Client: How does my starting minibinder sit on its target, a bacterial DUF4375 domain-containing protein?

Starting design: SRIEAFAREYLPDPEQARAFLAVVREEVRAHPGDSKDQLKERVAARAPGVARAIGSKVIRKFVRLAMEE

Target: MNKLDAQSVIEELEAEINNGGLDQYFTNSAGDRAHQAVRALRAVRAEHTATIIERAIAKFPNALVPGERDLRLDILEDLSPHGDLFAAEDAAFLEYRDDLAGLVAAYLERT

Folding the sequences together gives this model.
């Protein structure tokens, strides 16, 4: 994964969580790249944040988030009809225990 | 049925539930080529008070269950 893709995927994840949580993230097109987001977080050494997102992904059948949005919405309607399934992961993410902006900036300079 | 069981969970007034299910079933039958998202929007437009109360995700599930009948 190139550096600009890693930055883009992480920024999209962060924006969705701040606006409407992981429920919004998985509902919108940003969720198409959920597994890529975990890889990007690990690439920038945001290990705590990556673990949070993996915990959310583990709630999907077989720990697999479908890239196809219509199928993903069918699953979310069954798993999280009230939109609150990921409340603990949202709260953990929003603590910012990883300095995500700093880690991304450092990653972009490491060439 | 699955859709009627689901309705009891989200719409505790039986008259409201029956009226809403009728709307959902009518839209699914009338628009067989529409996507679940398109049908969800049609149903929300006809039942805005219910849409406000239960939210878009729950309406889309009603549409999905009705399509599976």
């Amino acid at each position: 994964m190139n550096k600009l893709d890693a930055q883009s995927v992480i920024e999209e994840l962060e924006a969705e969580i701040n606006n409407g949580g992981l429920d919004q993230y998985f509902t919108n097109s940003a969720g198409d790249r959920a597994h890529q987001a975990v890889r990007a977080l690990r690439a920038v050494r945001a290990e705590h944040t990556a673990t949070i997102i993996e915990r959310a992904i583990a709630k999907f059948p077989n720990a697999l988030v479908p890239g196809e949005r219509d199928l993903r919405l069918d699953i979310l309607e069954d798993l999280s009809p009230h939109g609150d399934l990921f409340a603990a992961e949202d709260a953990a993410f929003l603590e910012y225990r990883d300095d995500l902006a700093g880690l991304v900036a450092a990653y972009l300079e490491r060439t | 049925s699955r859709i009627e069981a689901f309705a009891r969970e989200y719409l505790p007034d039986p008259e409201q539930a029956r009226a809403f299910l009728a709307v959902v079933r009518e839209e699914v039958r009338a628009h067989p080529g529409d996507s679940k998202d398109q049908l969800k929007e049609r149903v929300a437009a006809r039942a805005p008070g219910v849409a406000r109360a239960i939210g878009s995700k729950v309406i889309r599930k009603f549409v999905r269950l009705a399509m599976e009948e």

Consultant: It sets positive side chains against an acidic surface. On binder helix 5, K57 pairs with target D23, while R60, K61 and R64 share target D70, D74, E77 and D78. From helix 3, K36 reaches target D70 and D74, and D37 meets target R69. On helix 1, Y10 rests against target H82. All structures and outcomes here come from computation, not experiment.

Client: What happens with K36->F, K57->E and R60->K?

Consultant: Predicted binding is far weaker, with no reliable pose. All three original residues form salt bridges to target acids. Removing one charge, reversing another and shortening a third side chain could each contribute.

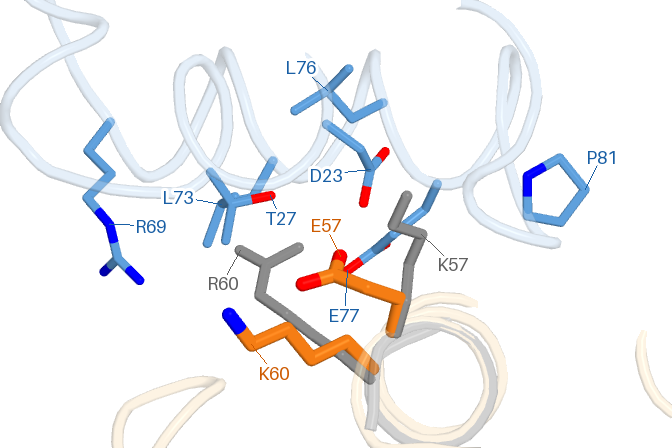
K57->E and R60->K overlaid on the earlier pose, with old side chains gray, new ones orange, and target residues, including D23 and E77, blue. The close-ups each come from a single predicted structure, whose polar contacts are dashed; the text goes by what most predictions agree on, which may be fewer bonds.

Client: And Y10->F with R64->M?

Consultant: This variant is much less likely to bind, by the model, and its placement is uncertain. Phenylalanine lacks the hydroxyl for hydrogen bonding to target H82, and neutral methionine cannot replace arginine's salt bridges to target D74, E77 and D78.

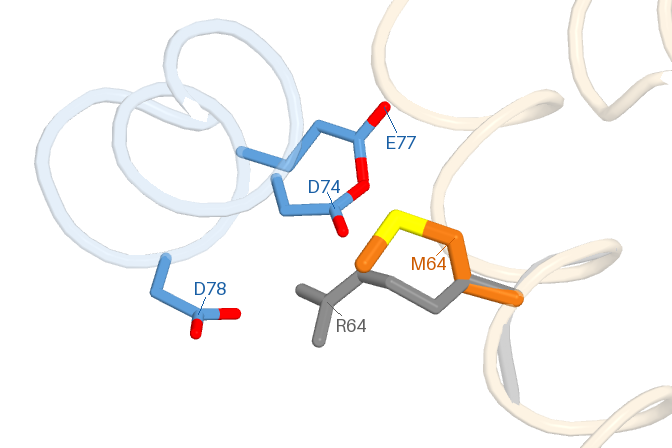
R64->M on the earlier pose, beside target D74, E77 and D78.

Client: What about K57->Y with R64->H?

Consultant: The pair is predicted to impair binding severely. No clear pose emerges, plausibly because helix 5 loses two charges, one facing target D23 and one facing target D74, E77 and D78.

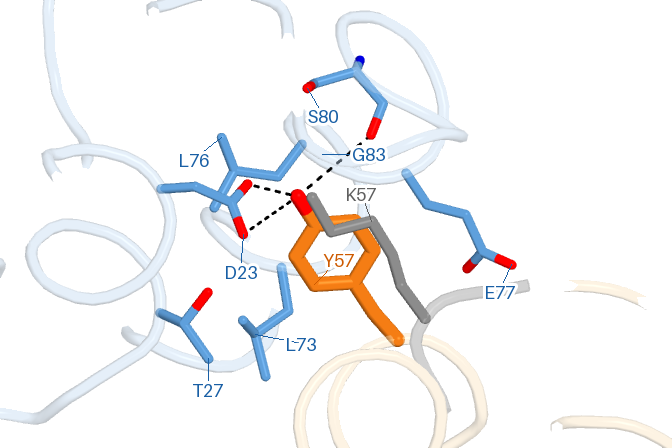
K57->Y near target D23, T27 and E77.

Client: How do D37->S and R64->N fare?

Consultant: They are expected to hurt greatly, leaving the docking unresolved. Serine gives up the charge that pairs with target R69, and asparagine is neutral and probably too short to span the target's acids.

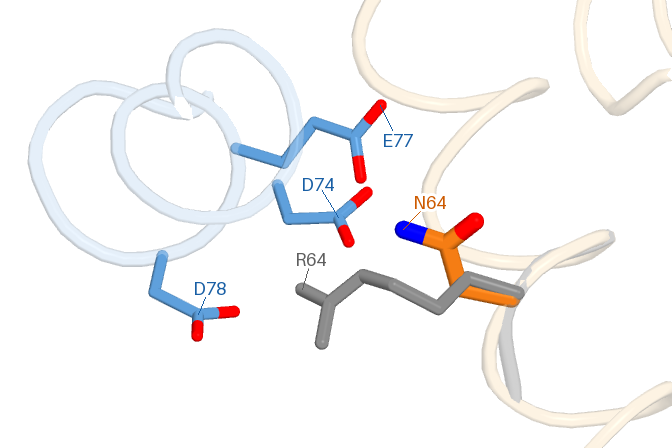
R64->N on the earlier pose, facing target D74, E77 and D78.

Client: What does Y10->S do alone?

Consultant: Predicted binding is about the same, so the starting design remains the running best. The small serine loses both the hydrogen bond and the packing with target H82, which suggests these contribute little here.

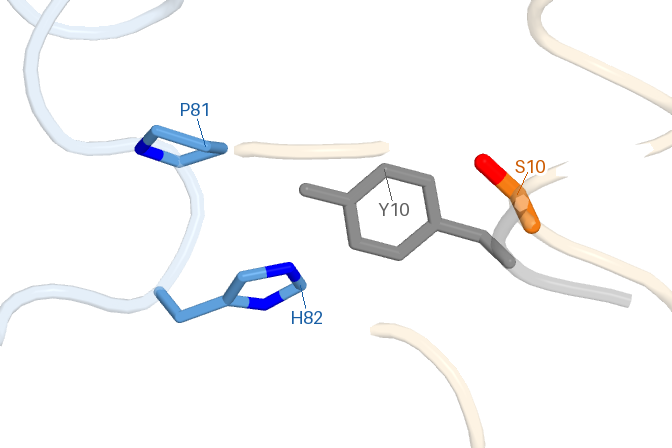
Y10->S beside target P81 and H82.

Client: Suppose K61->R comes with R64->H?

Consultant: That is computed to be highly unfavorable, with no dependable pose. Arginine keeps the charge that binder K61 offers target D78, so I suspect the shorter, mostly neutral histidine, though neither edit is isolated.

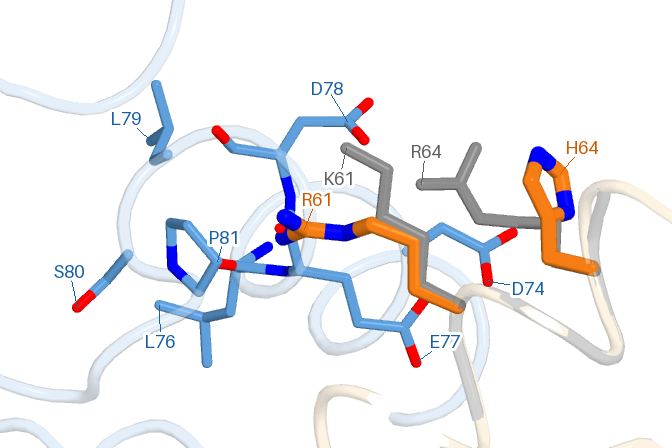
K61->R and R64->H on the earlier pose, near target D74, E77 and D78.

Client: And Y10->W, V58->I and R64->Q together?

Consultant: Predicted binding is much weaker, and the binder finds no settled position. Two edits add bulk near target H82 and P81, while glutamine removes a charge. Every variant replacing binder R64 so far fares badly, which implicates that arginine, although other edits always accompany its loss.

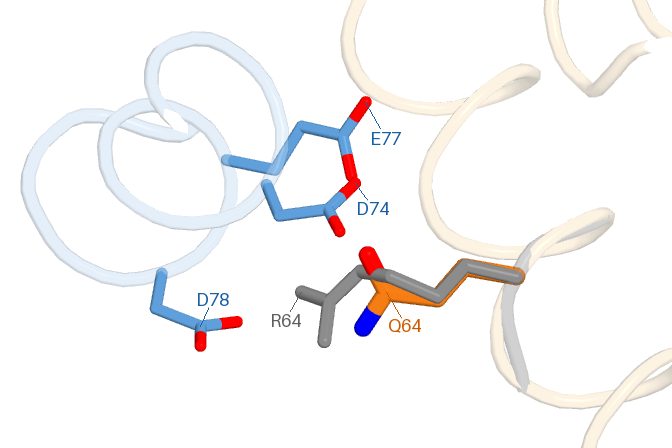
R64->Q on the earlier pose, by target D74, E77 and D78.

Client: What of D37->A, K57->S and R60->Y?

Consultant: By the model, this variant is far less likely to bind and cannot be placed reliably. It removes the charged partners of target R69 and D23, along with the arginine linking target D70, D74 and E77. The blame may be shared.

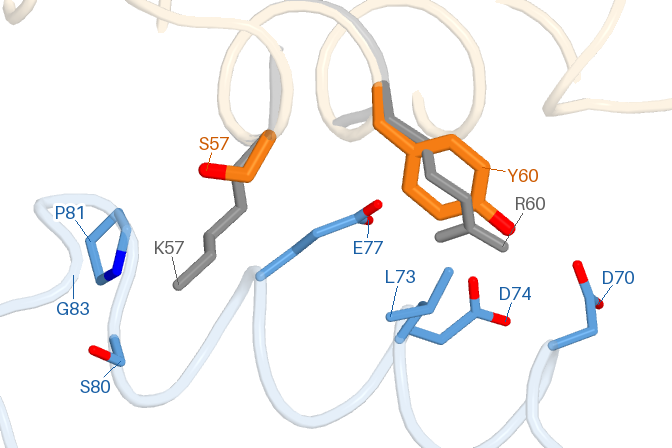
R60->Y and K57->S on the earlier pose, near target D70, D74 and E77.

Client: How about R2->E with K57->F?

Consultant: These are expected to hurt. Binder position 2 makes no lasting contact either way. Phenylalanine lies against target L76 and E77 but loses the salt bridge to target D23 and the hydrogen bond to the S80 backbone. Packing apparently does not compensate.

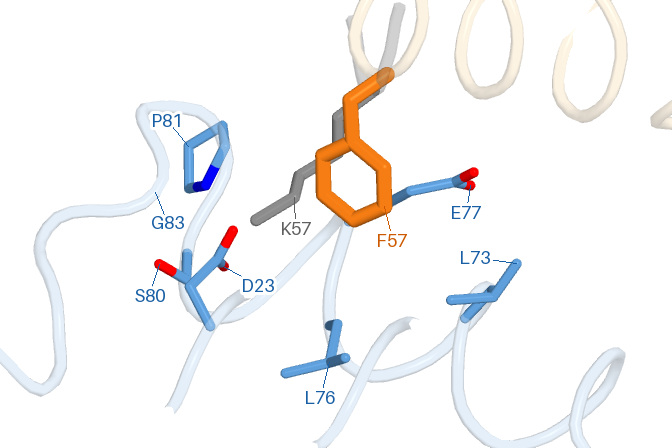
K57->F among target D23, L76, E77 and S80.

Client: What does M67->K do?

Consultant: It is predicted to improve binding, and this variant becomes the running best. Neither side chain at this helix 5 position steadily touches the target, so contacts don't explain the gain. Extra positive charge may attract the acidic surface from a distance.

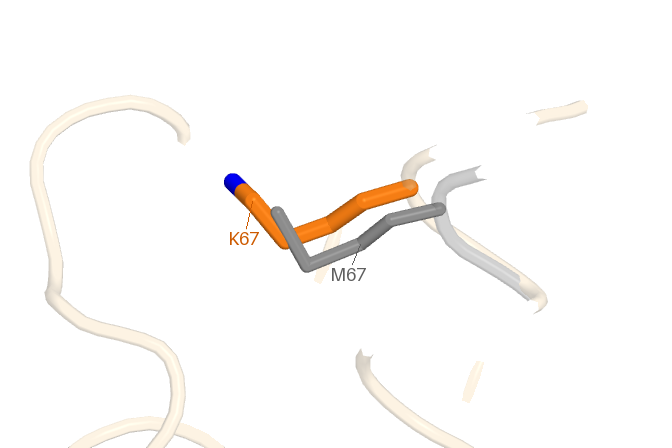
M67->K, with no target residue close enough to draw.

Client: On that background, what about K57->N?

Consultant: Predicted binding is far weaker. Asparagine hydrogen bonds to target D23 and the S80 backbone, and both it and binder V58 touch target P81. However, the salt bridge and the packing against target E77 disappear, suggesting that charge and reach matter here.

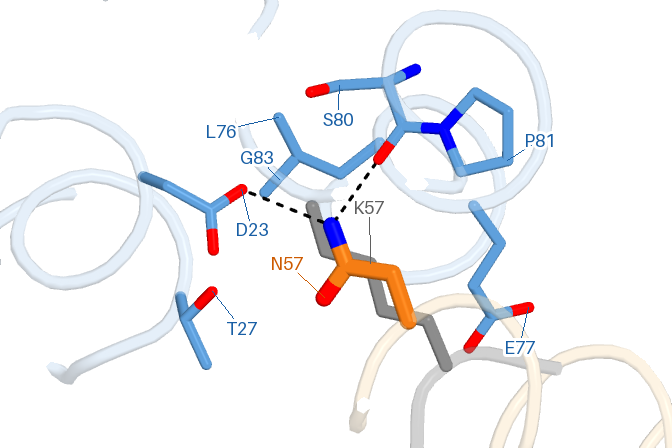
K57->N near target D23, S80 and P81.

Client: And D37->R?

Consultant: It is computed to be very unfavorable, with no trustworthy pose. In the running best, the aspartate only grazes target R69 and L73, but arginine could repel the former or crowd the site. Added positive charge seems to need the right location.

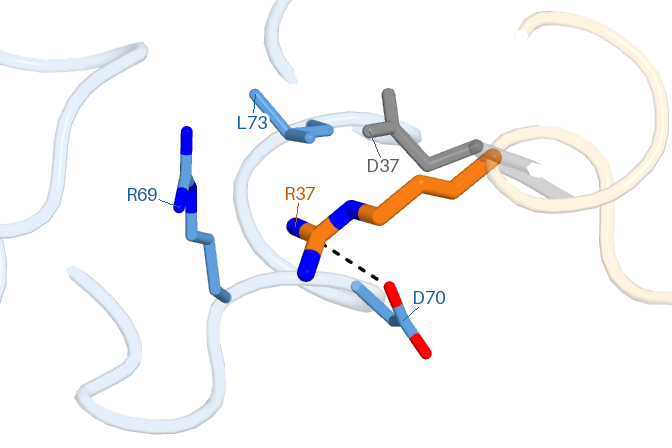
D37->R beside target R69, D70 and L73.

Client: What comes of Y10->F with S56->P?

Consultant: Predicted binding is stronger, and both edits join the running best. Where tyrosine only brushes target P81 and H82, phenylalanine nestles against them, as suits a nonpolar ring. Binder position 56 has no stable contact before or after, though proline might stiffen that part of helix 5. Either edit could be responsible.

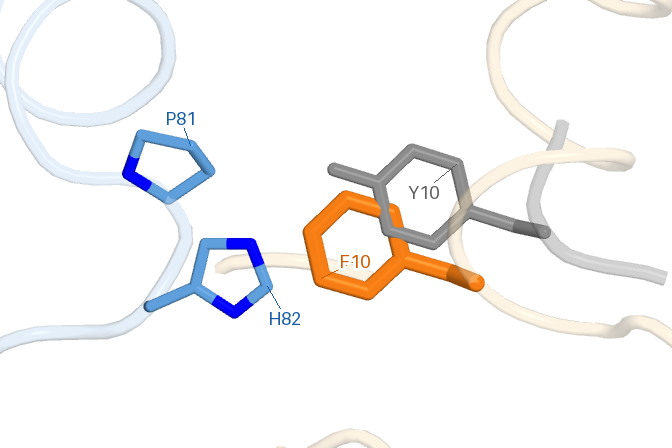
Y10->F next to target P81 and H82.

Client: How about F6->K, A47->S and K57->R?

Consultant: Together they are expected to help, and all three carry forward. Arginine keeps lysine's contacts, adding a hydrogen bond to target T27 and packing against target L76. Binder V58 now leans on target P81, while binder R64 loses its hydrogen bond to the backbone of target D74. Binder positions 6, in helix 1, and 47, in a loop, stay off the interface. Arginine's broader charged tip is a plausible cause, but no variant isolates it.

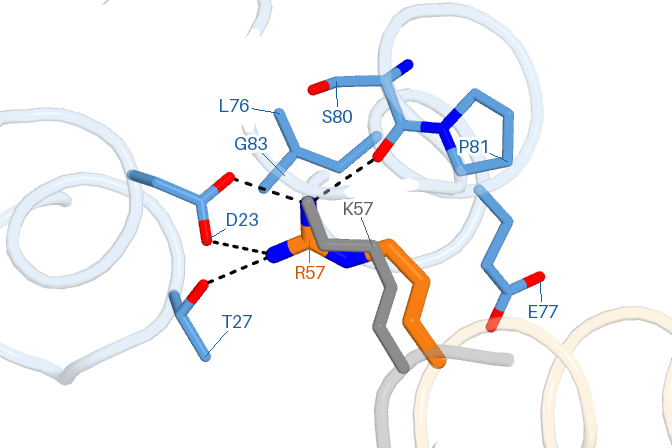
K57->R among target D23, T27, L76 and S80.

Client: What about K36->Y alone?

Consultant: It is predicted to impair binding sharply, and the pose becomes uncertain. Lysine bridges target D70 and D74, apparently an important pairing that a bulky, neutral ring cannot supply.

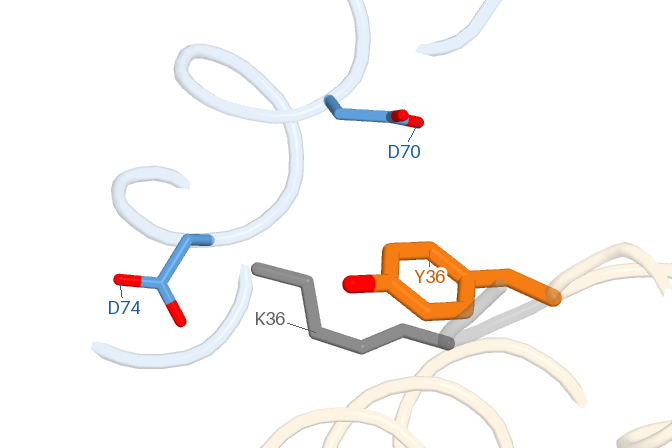
K36->Y facing target D70 and D74.

Client: And K36->E with K61->R?

Consultant: The model makes this variant much less likely to bind and offers no firm placement. Glutamate would face like charges at target D70 and D74. That seems a likelier cause than the conservative edit beside target D78.

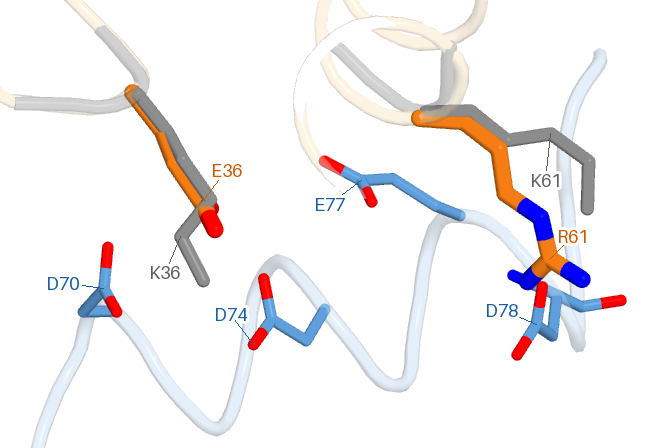
K36->E and K61->R on the earlier pose, with target D70, D74, E77 and D78.

Client: What do F10->M, D37->E and R60->L give?

Consultant: Predicted binding is far weaker, without a convincing pose. Methionine replaces the ring against target P81 and H82, and glutamate lengthens the partner of target R69. Leucine cannot form salt bridges to target D70, D74 and E77, probably the largest cost, though the effects are inseparable.

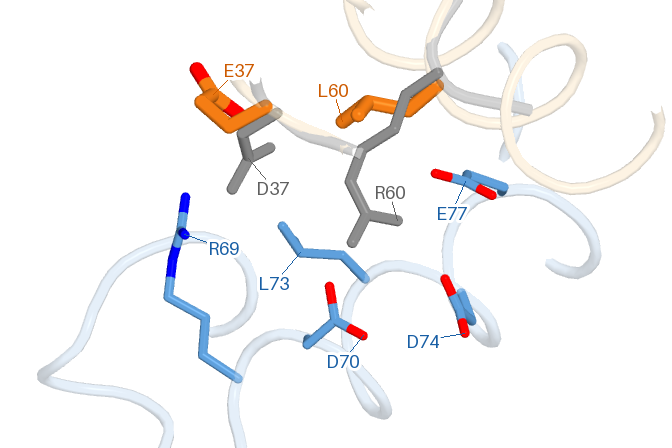
R60->L and D37->E on the earlier pose, near target R69, D70, D74 and E77.

Client: Which design is best overall?

Consultant: The one carrying F6->K, Y10->F, A47->S, S56->P, K57->R and M67->K. Its predicted binding is far stronger than the starting design's, and its interface is modelled with confidence.

Its sequence: SRIEAKAREFLPDPEQARAFLAVVREEVRAHPGDSKDQLKERVAARSPGVARAIGPRVIRKFVRLAKEE

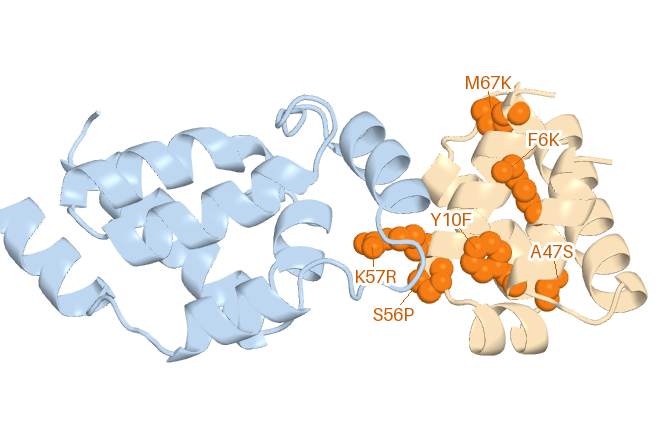
The whole final complex, target pale blue and binder pale orange, with changed side chains as orange spheres.

Client: So what does this target want from a binder?

Consultant: The predictions favor long, positive side chains matched to its acids: binder K36 for target D70 and D74, R60 for those two and target E77, and K61 and R64 around target E77 and D78. Binder position 57 suits lysine or arginine, reaching target D23 and the S80 backbone. Single edits support positions 36 and 57, while the case for 60, 61 and 64 rests on contacts and combined edits.

They also favor keeping binder D37 opposite target R69, with nonpolar F10 and V58 around target P81, although position 10 tolerates serine in the starting design. Avoid neutral or acidic replacements in the positive cluster, and avoid arginine at binder position 37.